The binder covers a helical surface of a DUF305 domain-containing protein from Hyphomicrobiales, where alanines, valines and other nonpolar side chains lie among lysines and an arginine.

Target sequence: MTMDHGAMAPAATARTPADKAFAASNEEMMKGMEVKPSGDPDRDFVAMMLPHHRGAVEMAKVELQYGKDPELRKLAADIVKAQAVEIAQMQAWQGKRGK

The starting design is an antibody Fv: VH: QVQLQESGPGLVKPSETLSLTCTVSGGSRNINRDNFGWIRQPPGKGLEWIGSILFSVVPEYNPSLKSRVTISVDTSKNQFSLKMNSMTAADTAVYYCAREAIVVDLETGAAFKGILAYWGQGTLVTVSS VL: QSALTQPPSVSGAPGQRVAISCTGSSANIGKIKFVHWYQQLPRTAPKLLIYGNNKRPSGVPDRFSGSQSGTSASLVITGLQPEDEADYFCQSADSNDDYEVFGTGTKVTVL

Predicted complex (target, then binder):
């Protein structure tokens, strides 16, 4: 074997900056959602949904940075606005319960 | 506690671009999840909202200023910035940066946005030849 | 951008009650959903005084109160004190919650 096909590292893995950003946001979200059951479904809901929503915001940021479709870019901006309110709601719930 | 400090030139020539920076300290160490705003006040006059930026990425601007304003965030420096093109004497003002908050009333579900909870001390920008 | 209308000035003696109105102008009719209020002491930055119509942040005395009804909001100061001499600004948002709008400002003078 005289040609190193491994060095071409999959044209599919010649990742664009957007590919890397999407992968990073997804990995961080999945890591944060690994929540051990506490026995309290309200607490567990918030513990999982906060990283989920933050991940959605990070994916929307990728669209706003690299995306070109005006309709999807508007959707991404609207996602950030809506998720910001929902994140604040969950954080307020945690603060009320001393967490 | 959150502290904000404006920095930049105090004097700008007509038609030139104003560049101001706000340094954020004493609060969240990662400002990419925070909301910020710029407000100005001409001497002896009222407050005018210039624009805000949500989660470091979604700006909204005062429609009367939108064509010449850009707000951006540098999370690595805990800074956000205002750029305003084509300055005129009418733009002479004290410029404030601020951190915005969203507060939720859990009993009613109401979310109150746009709360300018923390303000910088302000910096006077004079536009003069 | 349109401004919310406030009286230019109000005054009262120490211990008295003063009220400051905040209303939408005819150009931007009736878009007040929430009102926040800011106090600006002489030569200082504004400070949050009331948010969400009637809620006081920690450290704000209960002699400051706010209300909202219809297209108007009001800030009331009871037991007026010399340190309350300041400019007061209301703030709300446009109908889509995209843009922030300040009131014209009210100077409170303590006699």
């Amino acid at each position: 074997m005289t040609m190193d096909h491994g060095a071409m590292a999959p044209a599919a893995t010649a990742r664009t900056p957007a590919d890397k950003a999407f992968a990073a946001s997804n990995e961080e979200m999945m890591k944060g959602m690994e929540v051990k059951p506490s026995g309290d479904p309200d607490r567990d809901f918030v513990a999982m949904m906060l990283p989920h929503h933050r991940g959605a915001v990070e994916m929307a940021k990728v669209e706003l940075q690299y995306g070109k479709d005006p309709e999807l870019r508007k959707l991404a901006a609207d996602i950030v606005k809506a998720q910001a309110v929902e994140i604040a709601q969950m954080q307020a719930w945690q603060g009320k319960r001393g967490k | 506690q959150v502290q904000l400090q404006e920095s930049g030139p105090g004097l700008v020539k007509p038609s030139e671009t104003l560049s101001l920076t706000c340094t954020v300290s004493g609060g969240s160490r990662n400002i990419n999840r925070d909301n910020f705003g710029w407000i100005r006040q001409p001497p002896g006059k009222g407050l005018e909202w210039i624009g805000s930026i949500l989660f470091s990425v979604v700006p909204e601007y005062n429609p009367s200023l939108k064509s010449r304003v850009t707000i951006s965030v540098d999370t690595s420096k805990n800074q956000f910035s205002l750029k305003m093109n084509s300055m005129t004497a009418a733009d002479t003002a004290v410029y404030y940066c601020a951190r915005e908050a969203i507060v939720v009333d859990l009993e009613t579900g109401a979310a109150f946005k746009g709360i300018l909870a923390y303000w910088g001390q302000g910096t006077l920008v004079t536009v003069s030849s | 951008q349109s401004a919310l209308t406030q009286p230019p000035s109000v005054s009262g003696a120490p211990g008295q009650r003063v009220a400051i109105s905040c209303t939408g102008s005819s150009a931007n009719i009736g878009k007040i959903k929430f009102v926040h209020w800011y106090q600006q002491l002489p030569r200082t930055a504004p400070k949050l005084l009331i948010y969400g119509n009637n809620k006081r942040p920690s450290g704000v005395p209960d002699r400051f109160s706010g209300s909202q009804s219809g297209t108007s909001a009001s800030l009331v100061i009871t037991g007026l004190q010399p340190e309350d001499e300041a400019d007061y600004f209301c703030q709300s948002a446009d109908s889509n919650d995209d843009y922030e709008v300040f009131g014209t400002g009210t100077k409170v003078t303590v006699l």

All structures and binding outcomes here come from computation, not measurement. Residues are numbered sequentially along each chain, without an antibody numbering scheme.

At the start, CDR-H2 lies across the target's Val57, Lys61, Leu64 and the stretch from Ala77 to Ile87, while CDR-H3 continues from Ala84 to Lys96. CDR-H1 sits by target Arg54 and Lys61, and light-chain Asp98 in CDR-L3 pairs with target Lys81.

The first candidate makes heavy-chain A101S and L106P in CDR-H3, and predicted binding is essentially unchanged. Position 101 has no lasting target contact with either side chain. Leu106 rests against target Ala92, Trp93 and Lys96, whereas proline makes a backbone hydrogen bond to Lys96, possibly an even trade. The starting sequence remains the working design.

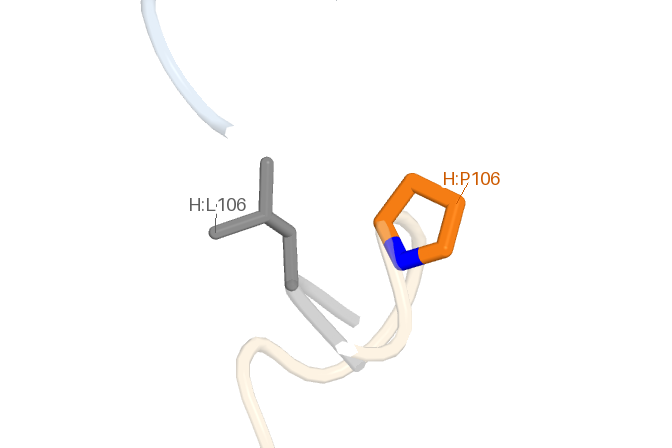
Heavy-chain L106P is shown with the old binder laid onto the new pose, the old side chain gray and the new one orange; target residues, blue in close-ups, are too distant to be drawn. Throughout, dashed lines are the polar contacts of just the one model drawn; the text follows the consensus of the predictions, so the two can differ.

Heavy-chain F55Y, L106P and G114N together improve predicted binding. In CDR-H2, Tyr55 keeps phenylalanine's packing against target Val57, Val80 and Ala84 and its backbone hydrogen bond to Lys61, but leans on Lys61 in place of Ile87. A ring with a polar tip may suit this edge of the nonpolar patch. Pro106 again bonds to target Lys96, position 114 makes no steady contact, and heavy-chain Leu54 leaves target Ala84. No single mutation can be credited, and all three enter the working design.

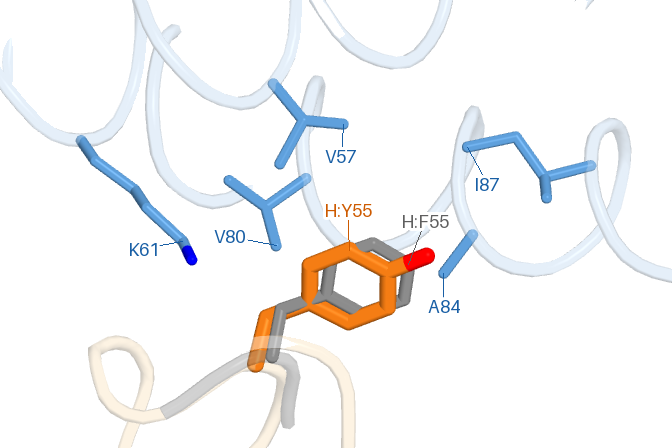
Heavy-chain F55Y is shown with target Val57, Lys61, Val80, Ala84 and Ile87.

Heavy-chain V57Y and V104H bring a large predicted loss. In the working design, Val57 sits against target Lys61 and Leu64, and Val104 against target Ala88, Gln89 and Ala92. The candidate cannot be placed reliably, so its contacts are unknown. Rings may be too bulky where valines lie close to the helices.

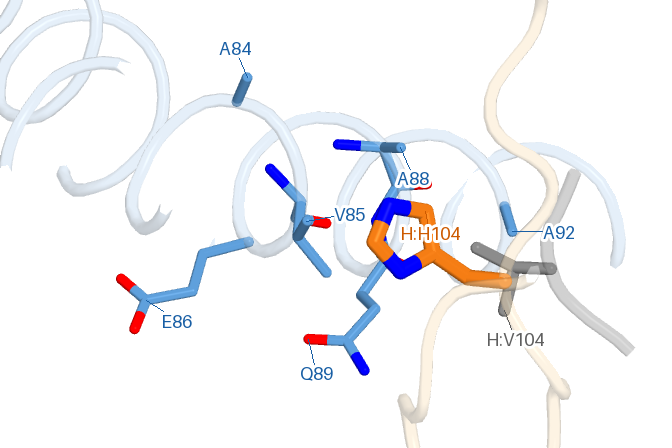
Heavy-chain V104H is laid onto the working design's pose, with target Ala84, Val85, Glu86, Ala88, Gln89 and Ala92.

With heavy-chain L54F and Y55W, the candidate comes out behind in the prediction. It also docks differently. Position 54 moves from target Val80 and Lys81 to Gln65, while Trp55 meets target Ala21, Lys61, Val62 and Gln65 and hydrogen-bonds to Glu58. The larger pair may not fit the original patch, and neither mutation is kept.

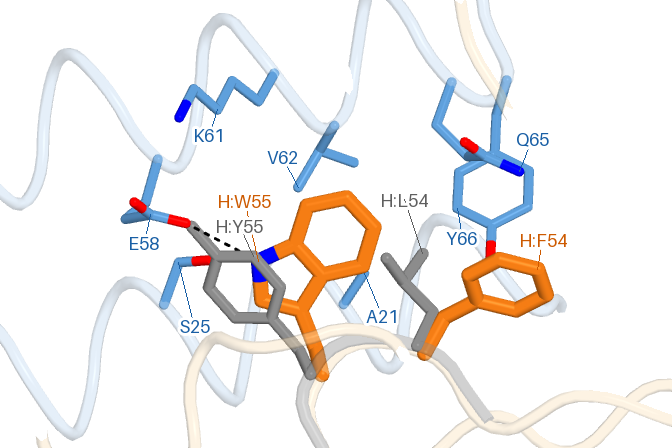
Heavy-chain L54F and Y55W are shown with the old binder laid onto the new pose, near target Ala21, Glu58, Lys61, Val62 and Gln65.

Heavy-chain V57W and I102F are expected to hurt badly. They replace the valine beside target Lys61 and Leu64 and the CDR-H3 isoleucine that covers target Ala84, Val85 and Ala88. No trustworthy pose emerges. Crowding by either aromatic ring is a plausible cause, though the two cannot be separated.

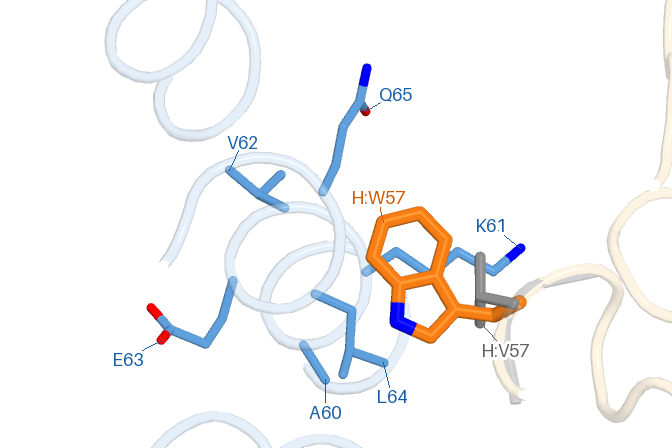
Heavy-chain V57W is laid onto the working design's pose, beside target Ala60 through Gln65.

Predicted binding is sharply reduced by heavy-chain V57A and P106G. Again the placement is uncertain. Alanine may be too short to reach target Lys61 and Leu64, and glycine may loosen the backbone that bonds to target Lys96. Excess bulk alone therefore cannot explain every loss involving heavy-chain position 57, which may need something close to valine's size and shape.

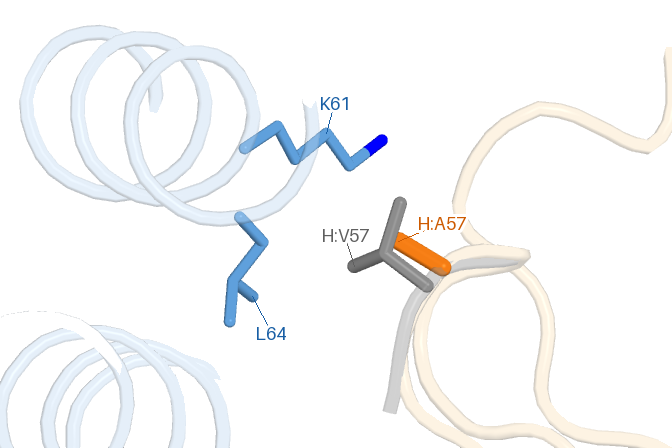
Heavy-chain V57A is laid onto the working design's pose, with target Lys61 and Leu64.

Heavy-chain P59T and E60D in CDR-H2 give a predicted gain. The shorter Asp60 preserves glutamate's salt bridge to target Lys81, and position 59 has no stable contact before or after. Heavy-chain Leu54 loses its packing against target Val80 and Lys81, so the contacts do not explain the gain. Both mutations are carried forward.

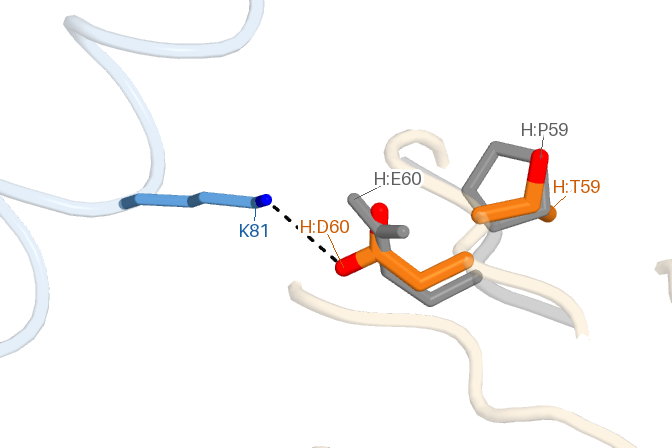
Heavy-chain P59T and E60D are shown with target Lys81.

The candidate with heavy-chain V58Q and P106I falls far behind in the prediction. Val58 in the working design nestles against target Ala77, Val80 and Lys81, a largely nonpolar spot that may suit an amide poorly. Replacing Pro106 could also disturb its backbone bond to target Lys96. Without a dependable pose, both explanations are tentative.

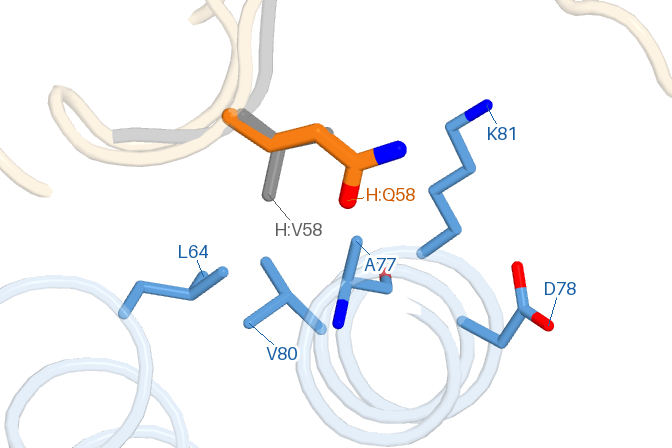
Heavy-chain V58Q is laid onto the working design's pose, with target Leu64, Ala77, Asp78, Val80 and Lys81.

Heavy-chain N32D, A110K and K113I are expected to help. In CDR-H1, Asn32's backbone hydrogen bond to target Lys61 gives way to a salt bridge from aspartate, which may outweigh the new acid's closeness to target Glu58. In CDR-H3, position 110 still has no steady partner, and Ile113 only grazes target Val85, where lysine makes a packing contact. The three join the working design as a set.

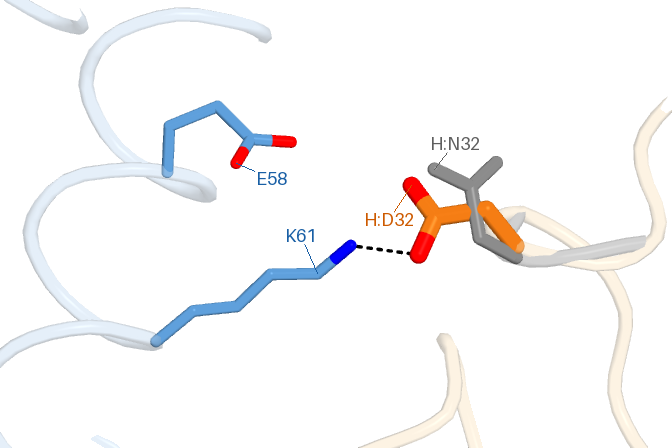
Heavy-chain N32D is shown with target Glu58 and Lys61.

With heavy-chain R33E and I115V, predicted binding is improved. Arg33 puts a positive charge near target Arg54, and glutamate turns that repulsion into a salt bridge. This is the likeliest reason, as position 115 has no regular target contact, but other things shift too. Heavy-chain Leu54 gains target Ala84, heavy-chain Ala111 gains target Gln89, and heavy-chain Asp32 is no longer close to target Glu58. Both mutations are kept.

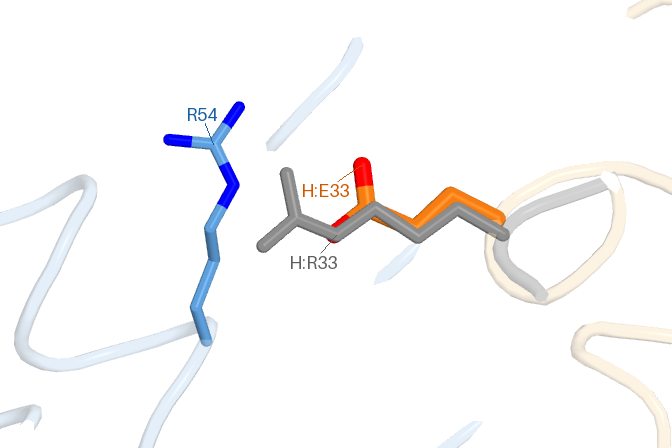
Heavy-chain R33E is shown with target Arg54.

Combining heavy-chain D32E, V58L and G109Y yields a predicted loss. Glu32 forms a salt bridge with target Lys61, which Asp32 by now only brushes. Leu58 adds target Lys81 to Ala77 and Val80, and Tyr109 keeps a backbone bond to target Gln89 while reaching Trp93. Heavy-chain Ser56 also gains a hydrogen bond to target Lys61. However, heavy-chain Leu54 and Ala111 lose target Ala84 and Gln89, respectively. The larger side chains may win their contacts at the expense of the overall fit.

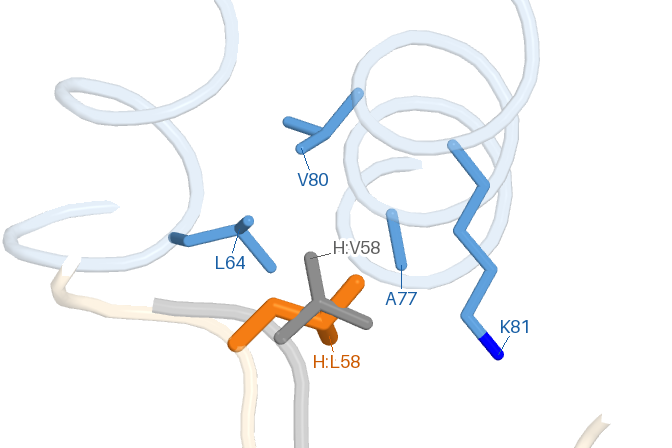
Heavy-chain V58L is shown with target Leu64, Ala77, Val80 and Lys81.

Heavy-chain A111G with light-chain D97P reduces predicted binding. Glycine exchanges alanine's packing against target Gln89 for a backbone hydrogen bond, while light-chain position 97 has no persistent contact either way. The missing methyl group could be responsible, as could a change in the shape of CDR-L3.

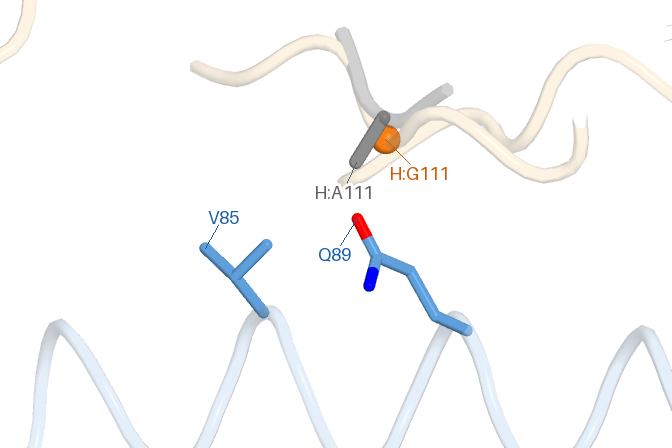
Heavy-chain A111G is shown with target Val85 and Gln89.

Heavy-chain Y55F and I102V come out behind in the prediction. Phe55 still covers target Val57, Val80 and Ala84 but lacks the backbone bond to Lys61. Phenylalanine makes that bond in the starting design, so the bond does not simply depend on the hydroxyl. Val102 retains target Val85 and Ala88, but both it and heavy-chain Leu54 lose target Ala84. Thinner packing around that alanine may contribute.

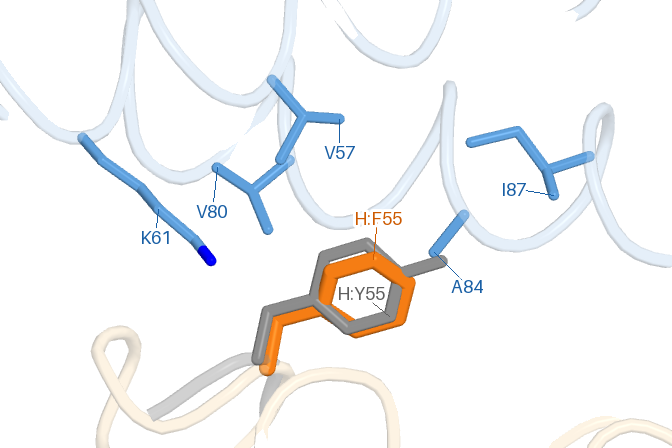
Heavy-chain Y55F is shown with target Val57, Lys61, Val80, Ala84 and Ile87.

Heavy-chain S56R and light-chain D97R are expected to hurt. Ser56 has only a glancing contact with target Lys61, light-chain Asp97 has no steady one, and neither arginine finds a partner. Direct contacts explain little, though added positive charge may be unwelcome near the target's lysines.

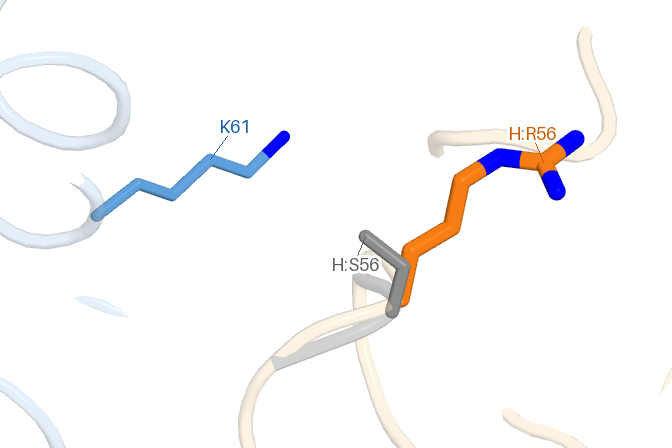
Heavy-chain S56R is shown with target Lys61.

For heavy-chain V58L, V104Y and A111V, the predicted loss is large. Leu58 again adds target Lys81, Tyr104 holds target Gln89 and Ala92 but loses Ala88, and position 111 shifts from target Gln89 to Val85. The salt bridge from heavy-chain Asp60 to target Lys81 disappears, as do the backbone bonds from heavy-chain Pro106 and Gly109 to target Lys96 and Gln89. This suggests that the added bulk pushes the loops out of position.

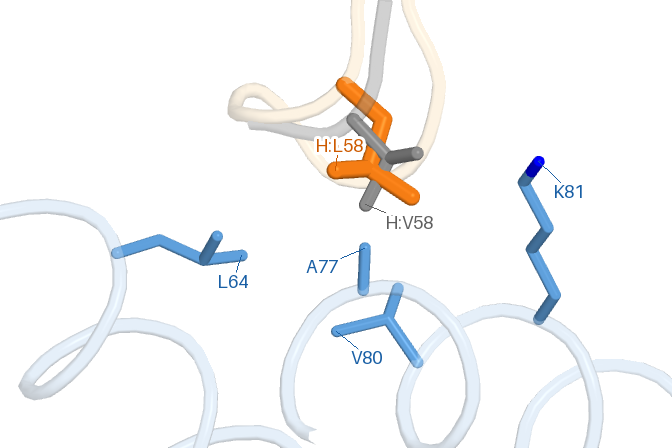
Heavy-chain V58L in this candidate is shown beside target Leu64, Ala77, Val80 and Lys81.

The best design overall carries heavy-chain N32D, R33E, F55Y, P59T, E60D, L106P, A110K, K113I, G114N and I115V, with the light chain unchanged. Its predicted binding is greatly improved over the start, and its interface is modelled with confidence.

Final sequence: VH: QVQLQESGPGLVKPSETLSLTCTVSGGSRNIDEDNFGWIRQPPGKGLEWIGSILYSVVTDYNPSLKSRVTISVDTSKNQFSLKMNSMTAADTAVYYCAREAIVVDPETGKAFINVLAYWGQGTLVTVSS VL: QSALTQPPSVSGAPGQRVAISCTGSSANIGKIKFVHWYQQLPRTAPKLLIYGNNKRPSGVPDRFSGSQSGTSASLVITGLQPEDEADYFCQSADSNDDYEVFGTGTKVTVL

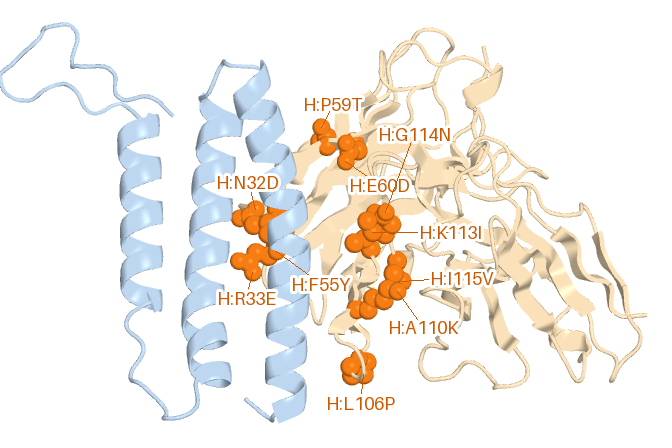
The whole final complex is shown with the target pale blue, the binder pale orange, and side chains that differ from the start as orange spheres.

Against this target, the predictions favor a close-fitting nonpolar center flanked by acids. Heavy-chain Leu54 and Tyr55 cover the patch around target Val80 and Ala84, and compact branched side chains at heavy-chain 57, 58, 102 and 104 lie along the helices. Heavy-chain Glu33 answers target Arg54, while heavy-chain Asp60 and light-chain Asp98 share target Lys81. In CDR-H3, Pro106 and Gly109 offer backbone hydrogen bonds to target Lys96 and Gln89, and the small Ala111 rests against that glutamine.

Because the mutations come in groups, preferences at single positions remain inferences. With that caveat, the predictions argue against aromatic rings at heavy-chain 57, 102 and 104, enlarging 54 and 55 together, shrinking 57 or 102, replacing Val58 with glutamine or leucine, and moving 111 to glycine or valine. They also disfavor arginines at heavy-chain 56 and light-chain 97. On this surface they generally reward keeping the snug fit and matching the charges over reaching for extra contacts with bigger side chains.